Researcher: The target is an N-acetylmuramoyl-L-alanine amidase from Bacteroidales.

Target sequence: MTYDNISSQYQNYRRIALIVVHCSATRADRSFPVEALRRCHVQERGFADIGYHFYITRDGITHVCRPIDHIGAHARCFNDHSIGVCYEGGLDEQGQPADTRTMEQKIALIALLRQLRLDYPEARIAGHNELSTNVHKACPCFKASREYKDL

Starting nanobody, numbered sequentially along the chain: EVQLVESGGGVVQPGRSLRLSCAASGFTLSDDEMHWVRQAPGKGLEWIGNIWSNGNTNYNPSLKSLVTISRDDSTNTLYLQMNSLRAEDTAIYYCARLRISLSGDVLIYVASWGKGTLVTVSS

Co-folded model of the target and the binder:
């Protein structure tokens, strides 16, 4: 059996140079499912769709959100050449920024990001807080470029 | 009930080889994508490699010459062979099951993992 390309179902005409890792900035002891994320982005923010391309819930399930061939709404100045990957969480039980990733989410992130790197070998992986316009933000509450440097 | 049990860890000297095992129960290893990952003290989770259901393997490029993943379907056991061990290979090693399914707009990873086995490379 050969390797299956995630992008094979979604013909992508955009050049992808960057994969940006986010958190939803929600408490780890509460649920923030895809439906709530959609309501937040579409109804409250006025986006055409969820701003991220992928959303990983705390149980490790990866949800395909905005189609890869569509420009995201997740990282100002970077959307047109990037893929947005978001994990559910990022706040502890007191509402403070923390790396709240479950083991399921850590494994799902590695699997998804490795697949995206194979599909887009020119794309580097960075956390939202590692982009030049966002260095003071906590999101995604860990150093993604360091953790995923060998993917 | 799905279970993954890693074994074969311990204290080894630099330069030696070690084979880790991951005994699976509750599912058939060849039906799913299986991974080896590790976590060194104070570091993030590092991907080592995977084996697809068809037996094809992929490896972390920085580890490719040092590791081999294999599978014995008759015993439902996954293996990680590590050669020329170095101090930086000290970590807890986990095997992980992924089941990838595309259902409409959902790419479902069903993730299971074991408790890990500690490898300490010490001179």
């Amino acid at each position: 059996m050969t390797y299956d390309n995630i992008s094979s179902q979604y013909q992508n005409y955009r050049r992808i140079a960057l994969i940006v890792v986010h958190c939803s900035a929600t408490r780890a002891d509460r649920s923030f499912p895809v439906e709530a994320l959609r309501r937040c982005h579409v109804q409250e923010r006025g986006f055409a769709d969820i701003g991220y391309h992928f959303y990983i819930t705390r149980d490790g399930i990866t949800h395909v959100c905005r189609p890869i061939d569509h420009i995201g709404a997740h990282a100002r100045c970077f959307n047109d050449h990037s893929i947005g990957v978001c994990y559910e969480g990022g706040l502890d039980e007191q509402g403070q920024p923390a790396d709240t990733r479950t083991m399921e989410q850590k494994i799902a992130l590695i699997a998804l990001l490795r697949q995206l790197r194979l599909d887009y070998p020119e794309a580097r992986i960075a956390g939202h807080n590692e982009l030049s316009t966002n260095v003071h933000k906590a999101c995604p509450c860990f150093k993604a470029s360091r953790e995923y440097k060998d993917l | 009930e799905v279970q993954l049990v890693e074994s074969g860890g311990g204290v080894v000297q630099p330069g030696r080889s070690l084979r880790l095992s991951c005994a699976a129960s509750g599912f058939t290893l060849s039906d799913d994508e299986m991974h080896w990952v590790r976590q060194a003290p104070g570091k993030g989770l590092e991907w080592i490699g995977n084996i697809w259901s068809n037996g094809n393997t992929n490896y972390n490029p920085s580890l490719k010459s040092l590791v081999t993943i294999s599978r014995d379907d008759s015993t439902n056991t996954l293996y990680l062979q590590m050669n020329s061990l170095r101090a930086e290979d000290t970590a807890i090693y986990y095997c992980a099951r992924l089941r990838i399914s595309l259902s409409g707009d959902v790419l479902i990873y069903v993730a299971s993992w074991g408790k890990g086995t500690l490898v300490t490379v010490s001179s």

Modeller: None of these binders has been made or assayed; all structures and binding effects are predictions.

Researcher: What do S103E and D105G do together in the binder's CDR3 loop?

Modeller: They are predicted to weaken binding, so the starting sequence remains the working design. Position 103 has no stable target contact either way. D105 makes a backbone hydrogen bond with target V64, whereas glycine only grazes it. That loss may matter, but this step cannot separate the substitutions.

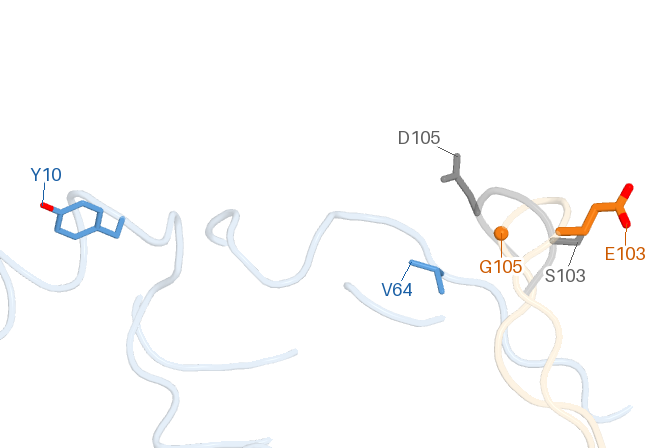
S103E and D105G near target Y10 and V64, with old side chains gray, new ones orange and target residues blue. In every panel, a dashed line is a polar contact in that particular model; the text counts only contacts that most of the models share.

Researcher: And G104N, between those positions?

Modeller: Predicted binding is much weaker. G104 has no lasting hold on the target, and the variant cannot be placed reliably, so contacts offer no explanation.

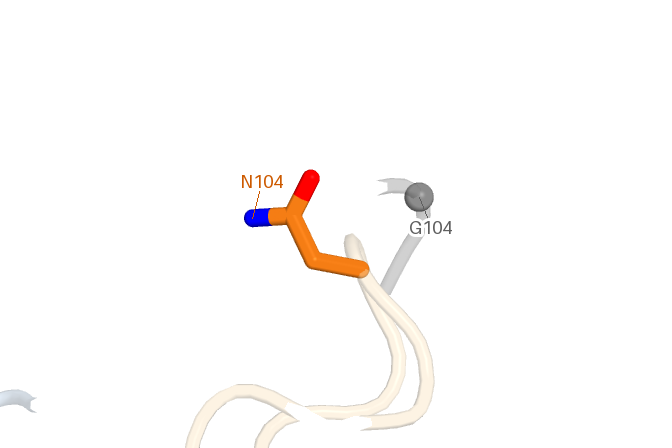
G104N, with the variant laid onto the working design's pose.

Researcher: What about Y109R, further along CDR3?

Modeller: It is predicted to boost binding greatly and enters the working design. Tyrosine only brushes target G60 and I61. Arginine rests against I61, and neighbouring binder V110 gains a backbone hydrogen bond with target G60. No salt bridge appears, so the benefit may come from closer packing and backbone pairing along the target's strand.

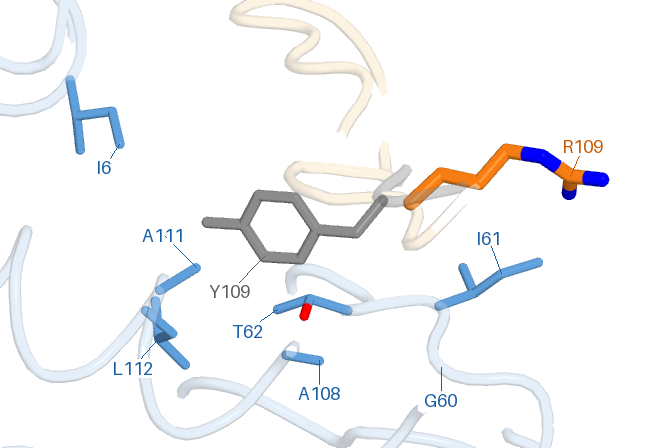
Y109R with target G60, I61, T62 and nearby residues.

Researcher: How does N58R in CDR2 fare?

Modeller: It is predicted to impair binding severely. N58 hydrogen-bonds to target R114. Arginine reaches target L118, but gives up that bond and puts its positive charge close to R114, where repulsion is a plausible cost.

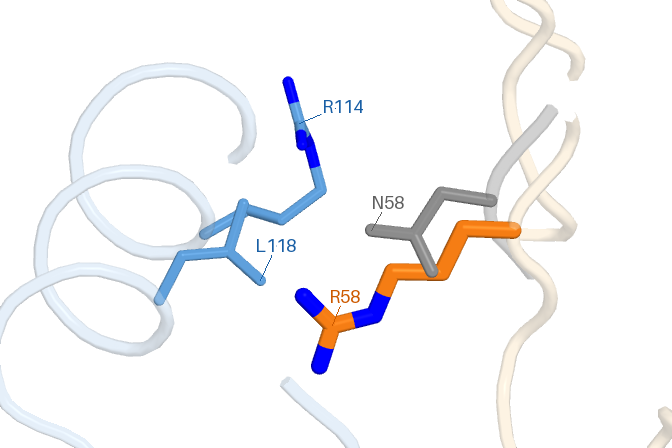
N58R beside target R114 and L118.

Researcher: And A96W, at the base of CDR3?

Modeller: Predicted binding is far weaker. The alanine sits against target I107 on a helix, while the tryptophan variant has no dependable pose. There is probably too little room for the large ring.

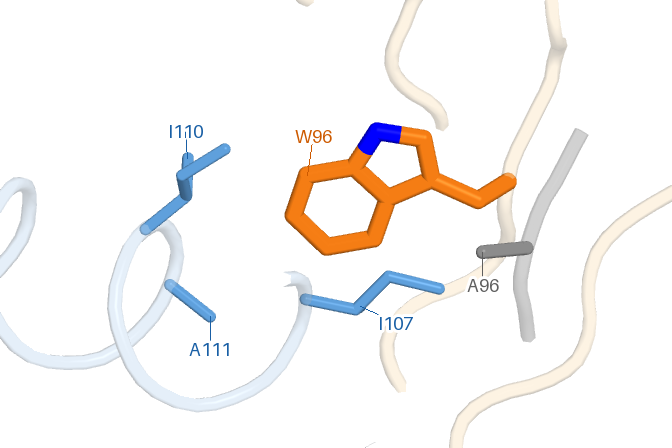
A96W with target I107, I110 and A111.

Researcher: What happens with L102G in CDR3?

Modeller: Predicted binding is essentially unchanged, and the working design keeps leucine. Glycine loses leucine's contact with target Q9, suggesting that this contact contributes little.

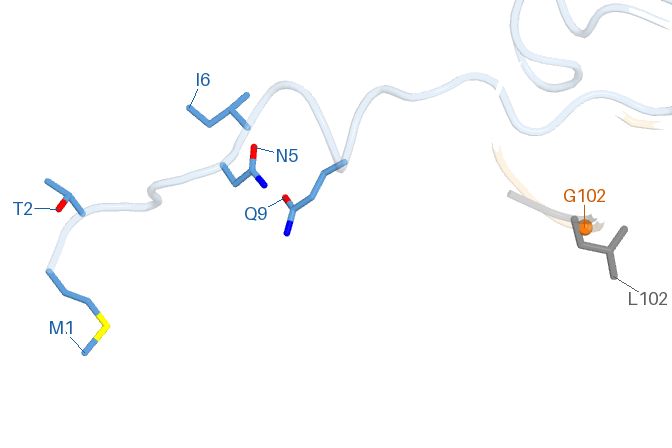
L102G near target M1, T2, N5, I6 and Q9.

Researcher: What about N54D in CDR2 together with R109W?

Modeller: The pair is predicted to diminish binding sharply. Position 54 loses a faint contact with target T2, and residue 109 moves from target I61 to A108 as the pose shifts. Binder L98 and L107 gain packing, but binder L45, N58 and Y94 lose contacts with target I107, R114 and M103, respectively. The rearrangement may be the cost, though neither substitution is isolated.

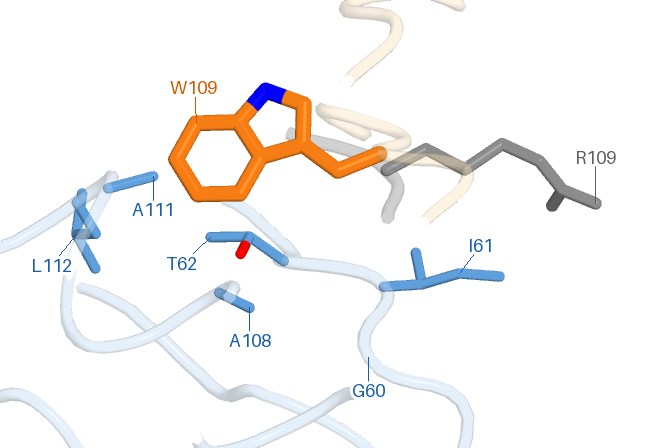
R109W with target I61, A108 and their neighbours.

Researcher: What does N58K do?

Modeller: It leaves predicted binding about level, so N58 stays. Lysine trades the hydrogen bond to target R114 for packing against target L118. Meanwhile, binder E33 forms a salt bridge with R114, and binder W52 meets L118. These gains may offset the loss, so a positive charge alone cannot account for the arginine result.

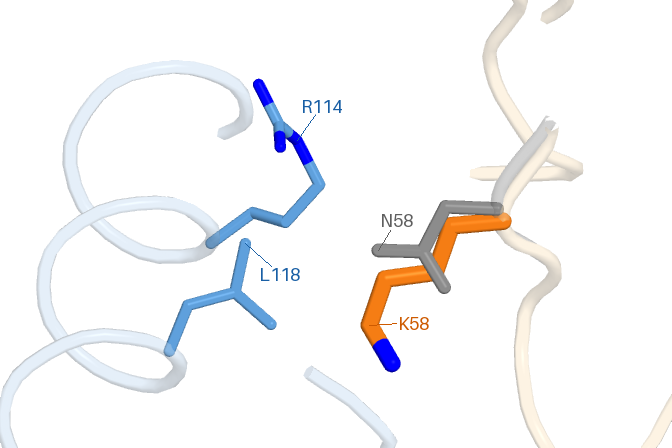
N58K beside target R114 and L118.

Researcher: And L102G combined with D105G?

Modeller: There is no appreciable change in predicted binding, and neither is kept. The contact with target Q9 goes again, but this time G105 preserves the backbone hydrogen bond with target V64. Being a main-chain bond, it need not depend on aspartate's side chain.

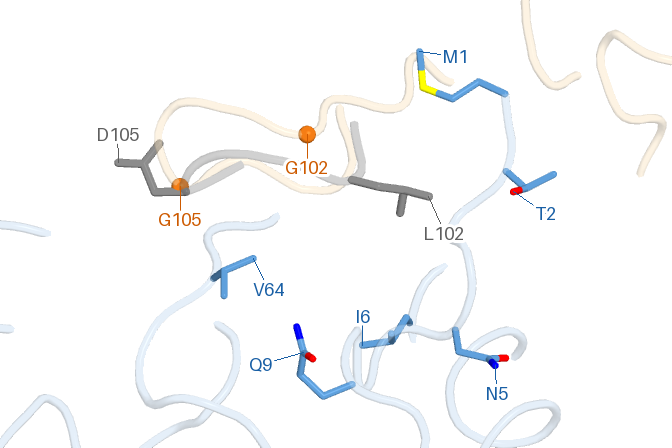
L102G and D105G with target residues including Q9 and V64.

Researcher: How about V110R in CDR3?

Modeller: It is predicted to weaken binding greatly. Besides bonding to the backbone of target G60, valine nestles against target E104, I107 and A108. The variant has no reliable placement. A long, charged side chain probably fits poorly between strand and helix, even with a glutamate nearby.

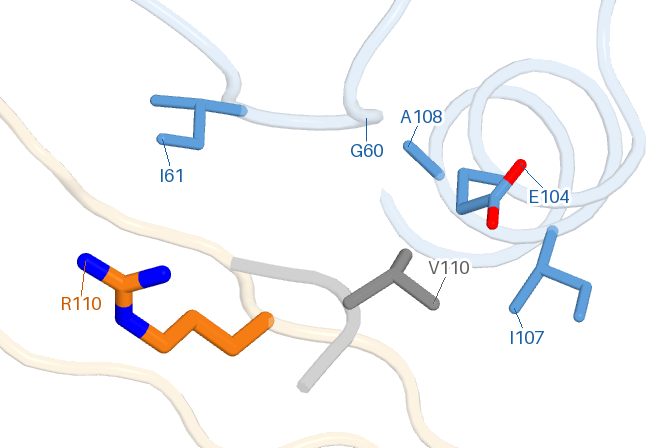
V110R among target G60, I61, E104, I107 and A108.

Researcher: What if I108Y accompanies V110R?

Modeller: Predicted binding is again far weaker than for the working design. Binder I108 pairs with the backbone of target T62 and packs against target T62, A111 and L112. Tyrosine lies against target I61 instead, and R110 hardly reaches target G60. Binder R109 takes over the T62 bond, while the bonds to target V64 and R114 disappear. This suggests that the paired strands slip out of register.

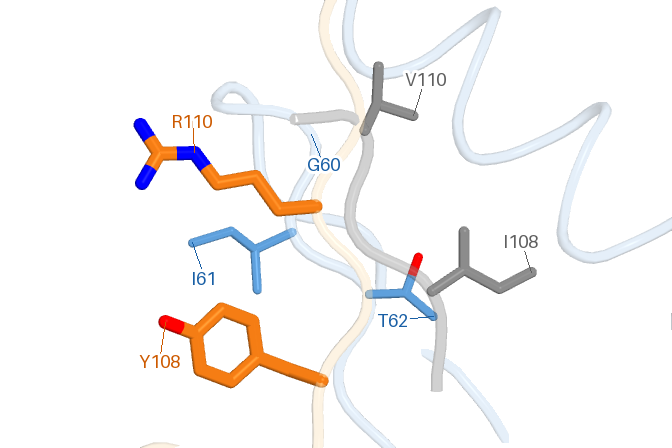
I108Y and V110R near target G60, I61 and T62, with the old binder laid onto the new pose.

Researcher: What comes of N56S in CDR2 with G104N?

Modeller: Together they are predicted to improve binding, and both join the working design. Position 56 has no persistent target contact before or after, and position 104 still only skims target V64. Binder I108 gains packing against target Y3, so the effect may be indirect. G104N alone is predicted to impair binding in the starting sequence, but that lacks both Y109R and N56S, leaving the cause of the reversal open.

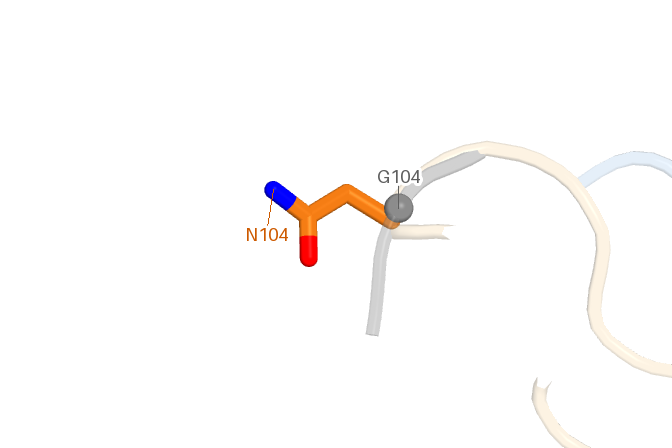
G104N, with no target residue close enough to draw.

Researcher: And S103I in CDR3?

Modeller: Predicted binding is weaker. Neither side chain steadily engages the target, but binder E33 and I108 lose their contacts with target Y3, and binder V110 loses its bond to target G60. Binder L102 gains contact with target V64. A changed loop shape could explain these scattered effects.

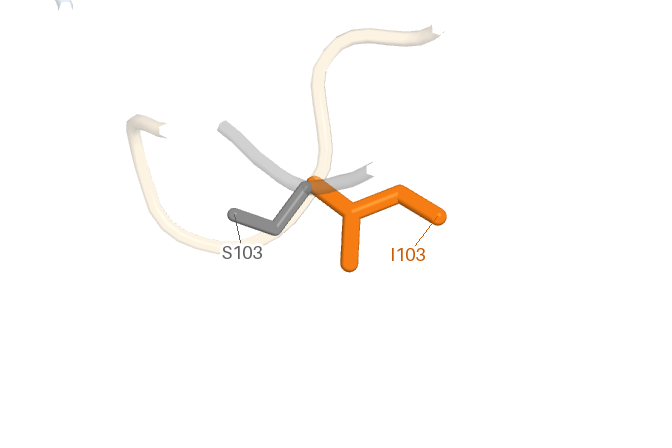
S103I, with no target residue near enough to show.

Researcher: What does the binder's L107I do?

Modeller: This CDR3 substitution is predicted to diminish binding. Leucine packs against target Y3, I6 and F54. Isoleucine keeps I6, F54 and the backbone bond with target T62, but leans on target T62 and V64 instead of Y3. Binder E33 and I108 also lose Y3 contacts, and binder S62 loses its hydrogen bond to target D150. Both side chains are hydrophobic, so where they branch seems to matter.

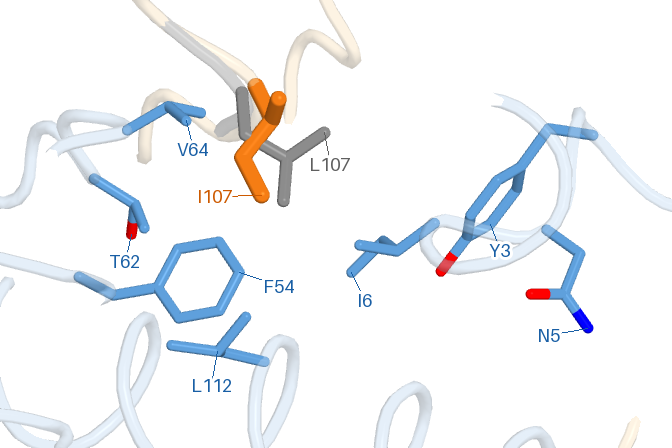
L107I with target residues including Y3, I6, F54, T62 and V64.

Researcher: How do N54V and N58W fare together?

Modeller: They are predicted to impair binding. Valine loses a glancing contact with target M1, and tryptophan merely brushes target R114, to which asparagine hydrogen-bonds. The bond from binder E33 to target Y3 also goes. The lost polar contacts may be responsible, but this step cannot apportion the effect.

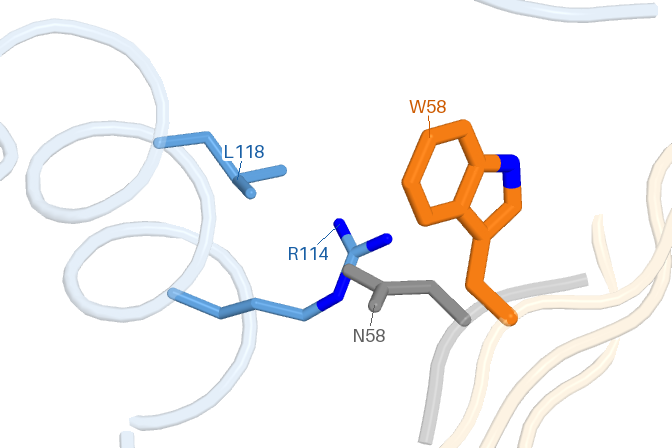
N58W beside target R114 and L118.

Researcher: What about E33G in CDR1?

Modeller: Predicted binding is much weaker. Glutamate both packs against and hydrogen-bonds to target Y3, and glycine does neither. Binder W52 picks up contact with Y3, but binder W47, N58 and S62 lose contacts with target L151, R114 and D150, respectively. E33 may therefore help seat the wider interface.

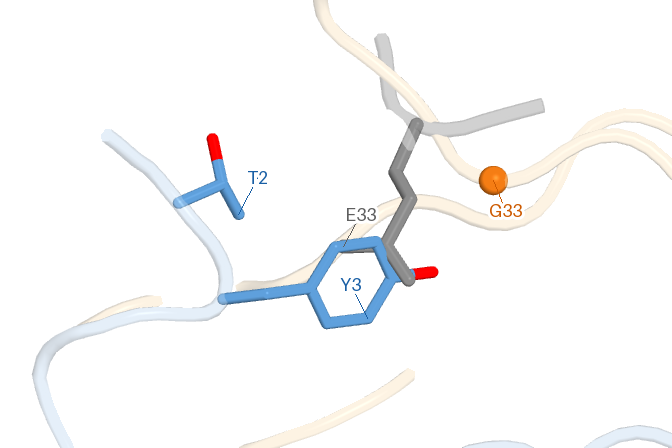
E33G near target T2 and Y3.

Researcher: And I108S with R109L?

Modeller: This step is predicted to weaken binding drastically. Serine lacks the hydrophobic bulk that I108 sets against target Y3, T62, A111 and L112, while leucine replaces the arginine lying on target I61. Lost packing is a reasonable guess, but the variant has no trustworthy pose, and either substitution could be responsible.

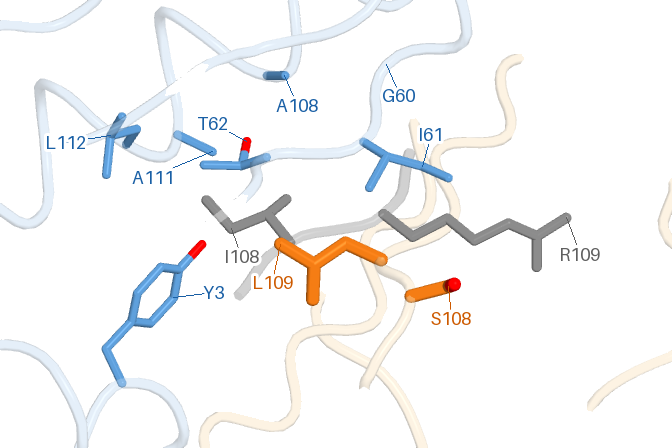
I108S and R109L laid onto the working design's pose, near target residues including Y3, I61, T62, A111 and L112.

Researcher: Which design comes out best overall?

Modeller: The one carrying N56S, G104N and Y109R. Its modelled interface is confident, and its predicted binding is far stronger than at the start.

Final sequence: EVQLVESGGGVVQPGRSLRLSCAASGFTLSDDEMHWVRQAPGKGLEWIGNIWSNGSTNYNPSLKSLVTISRDDSTNTLYLQMNSLRAEDTAIYYCARLRISLSNDVLIRVASWGKGTLVTVSS

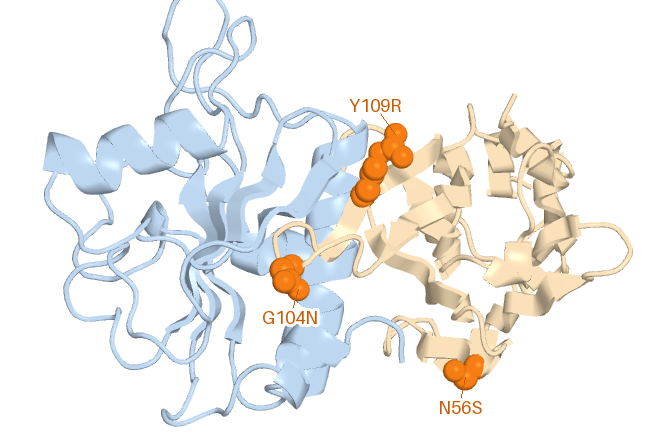
The final complex, with the target pale blue, the binder pale orange and side chains that differ from the start as orange spheres.

Researcher: What does this target want from a binder?

Modeller: The predictions favor a CDR3 that pairs with the target's strand, through backbone bonds from binder 105 to target V64, from 107 and 108 to T62, and from 110 to G60. Along that stretch they favor leucine at 107, isoleucine at 108, arginine at 109 and compact valine at 110. Binder framework residues L45, W47, Y94 and W113, with a small alanine at 96, cover the target helix running from M103 through R114. Polar binder residues E33, N58 and S62 supply hydrogen bonds to target Y3, R114 and D150.

In the binder, the predictions argue against great bulk at 96, arginine at 58 or 110, isoleucine at 107 and removing the side chain at 33. Positions 102 and 105 can tolerate glycine, whereas 103 and 104 call for care: they scarcely contact the target, yet substitutions there change predicted binding.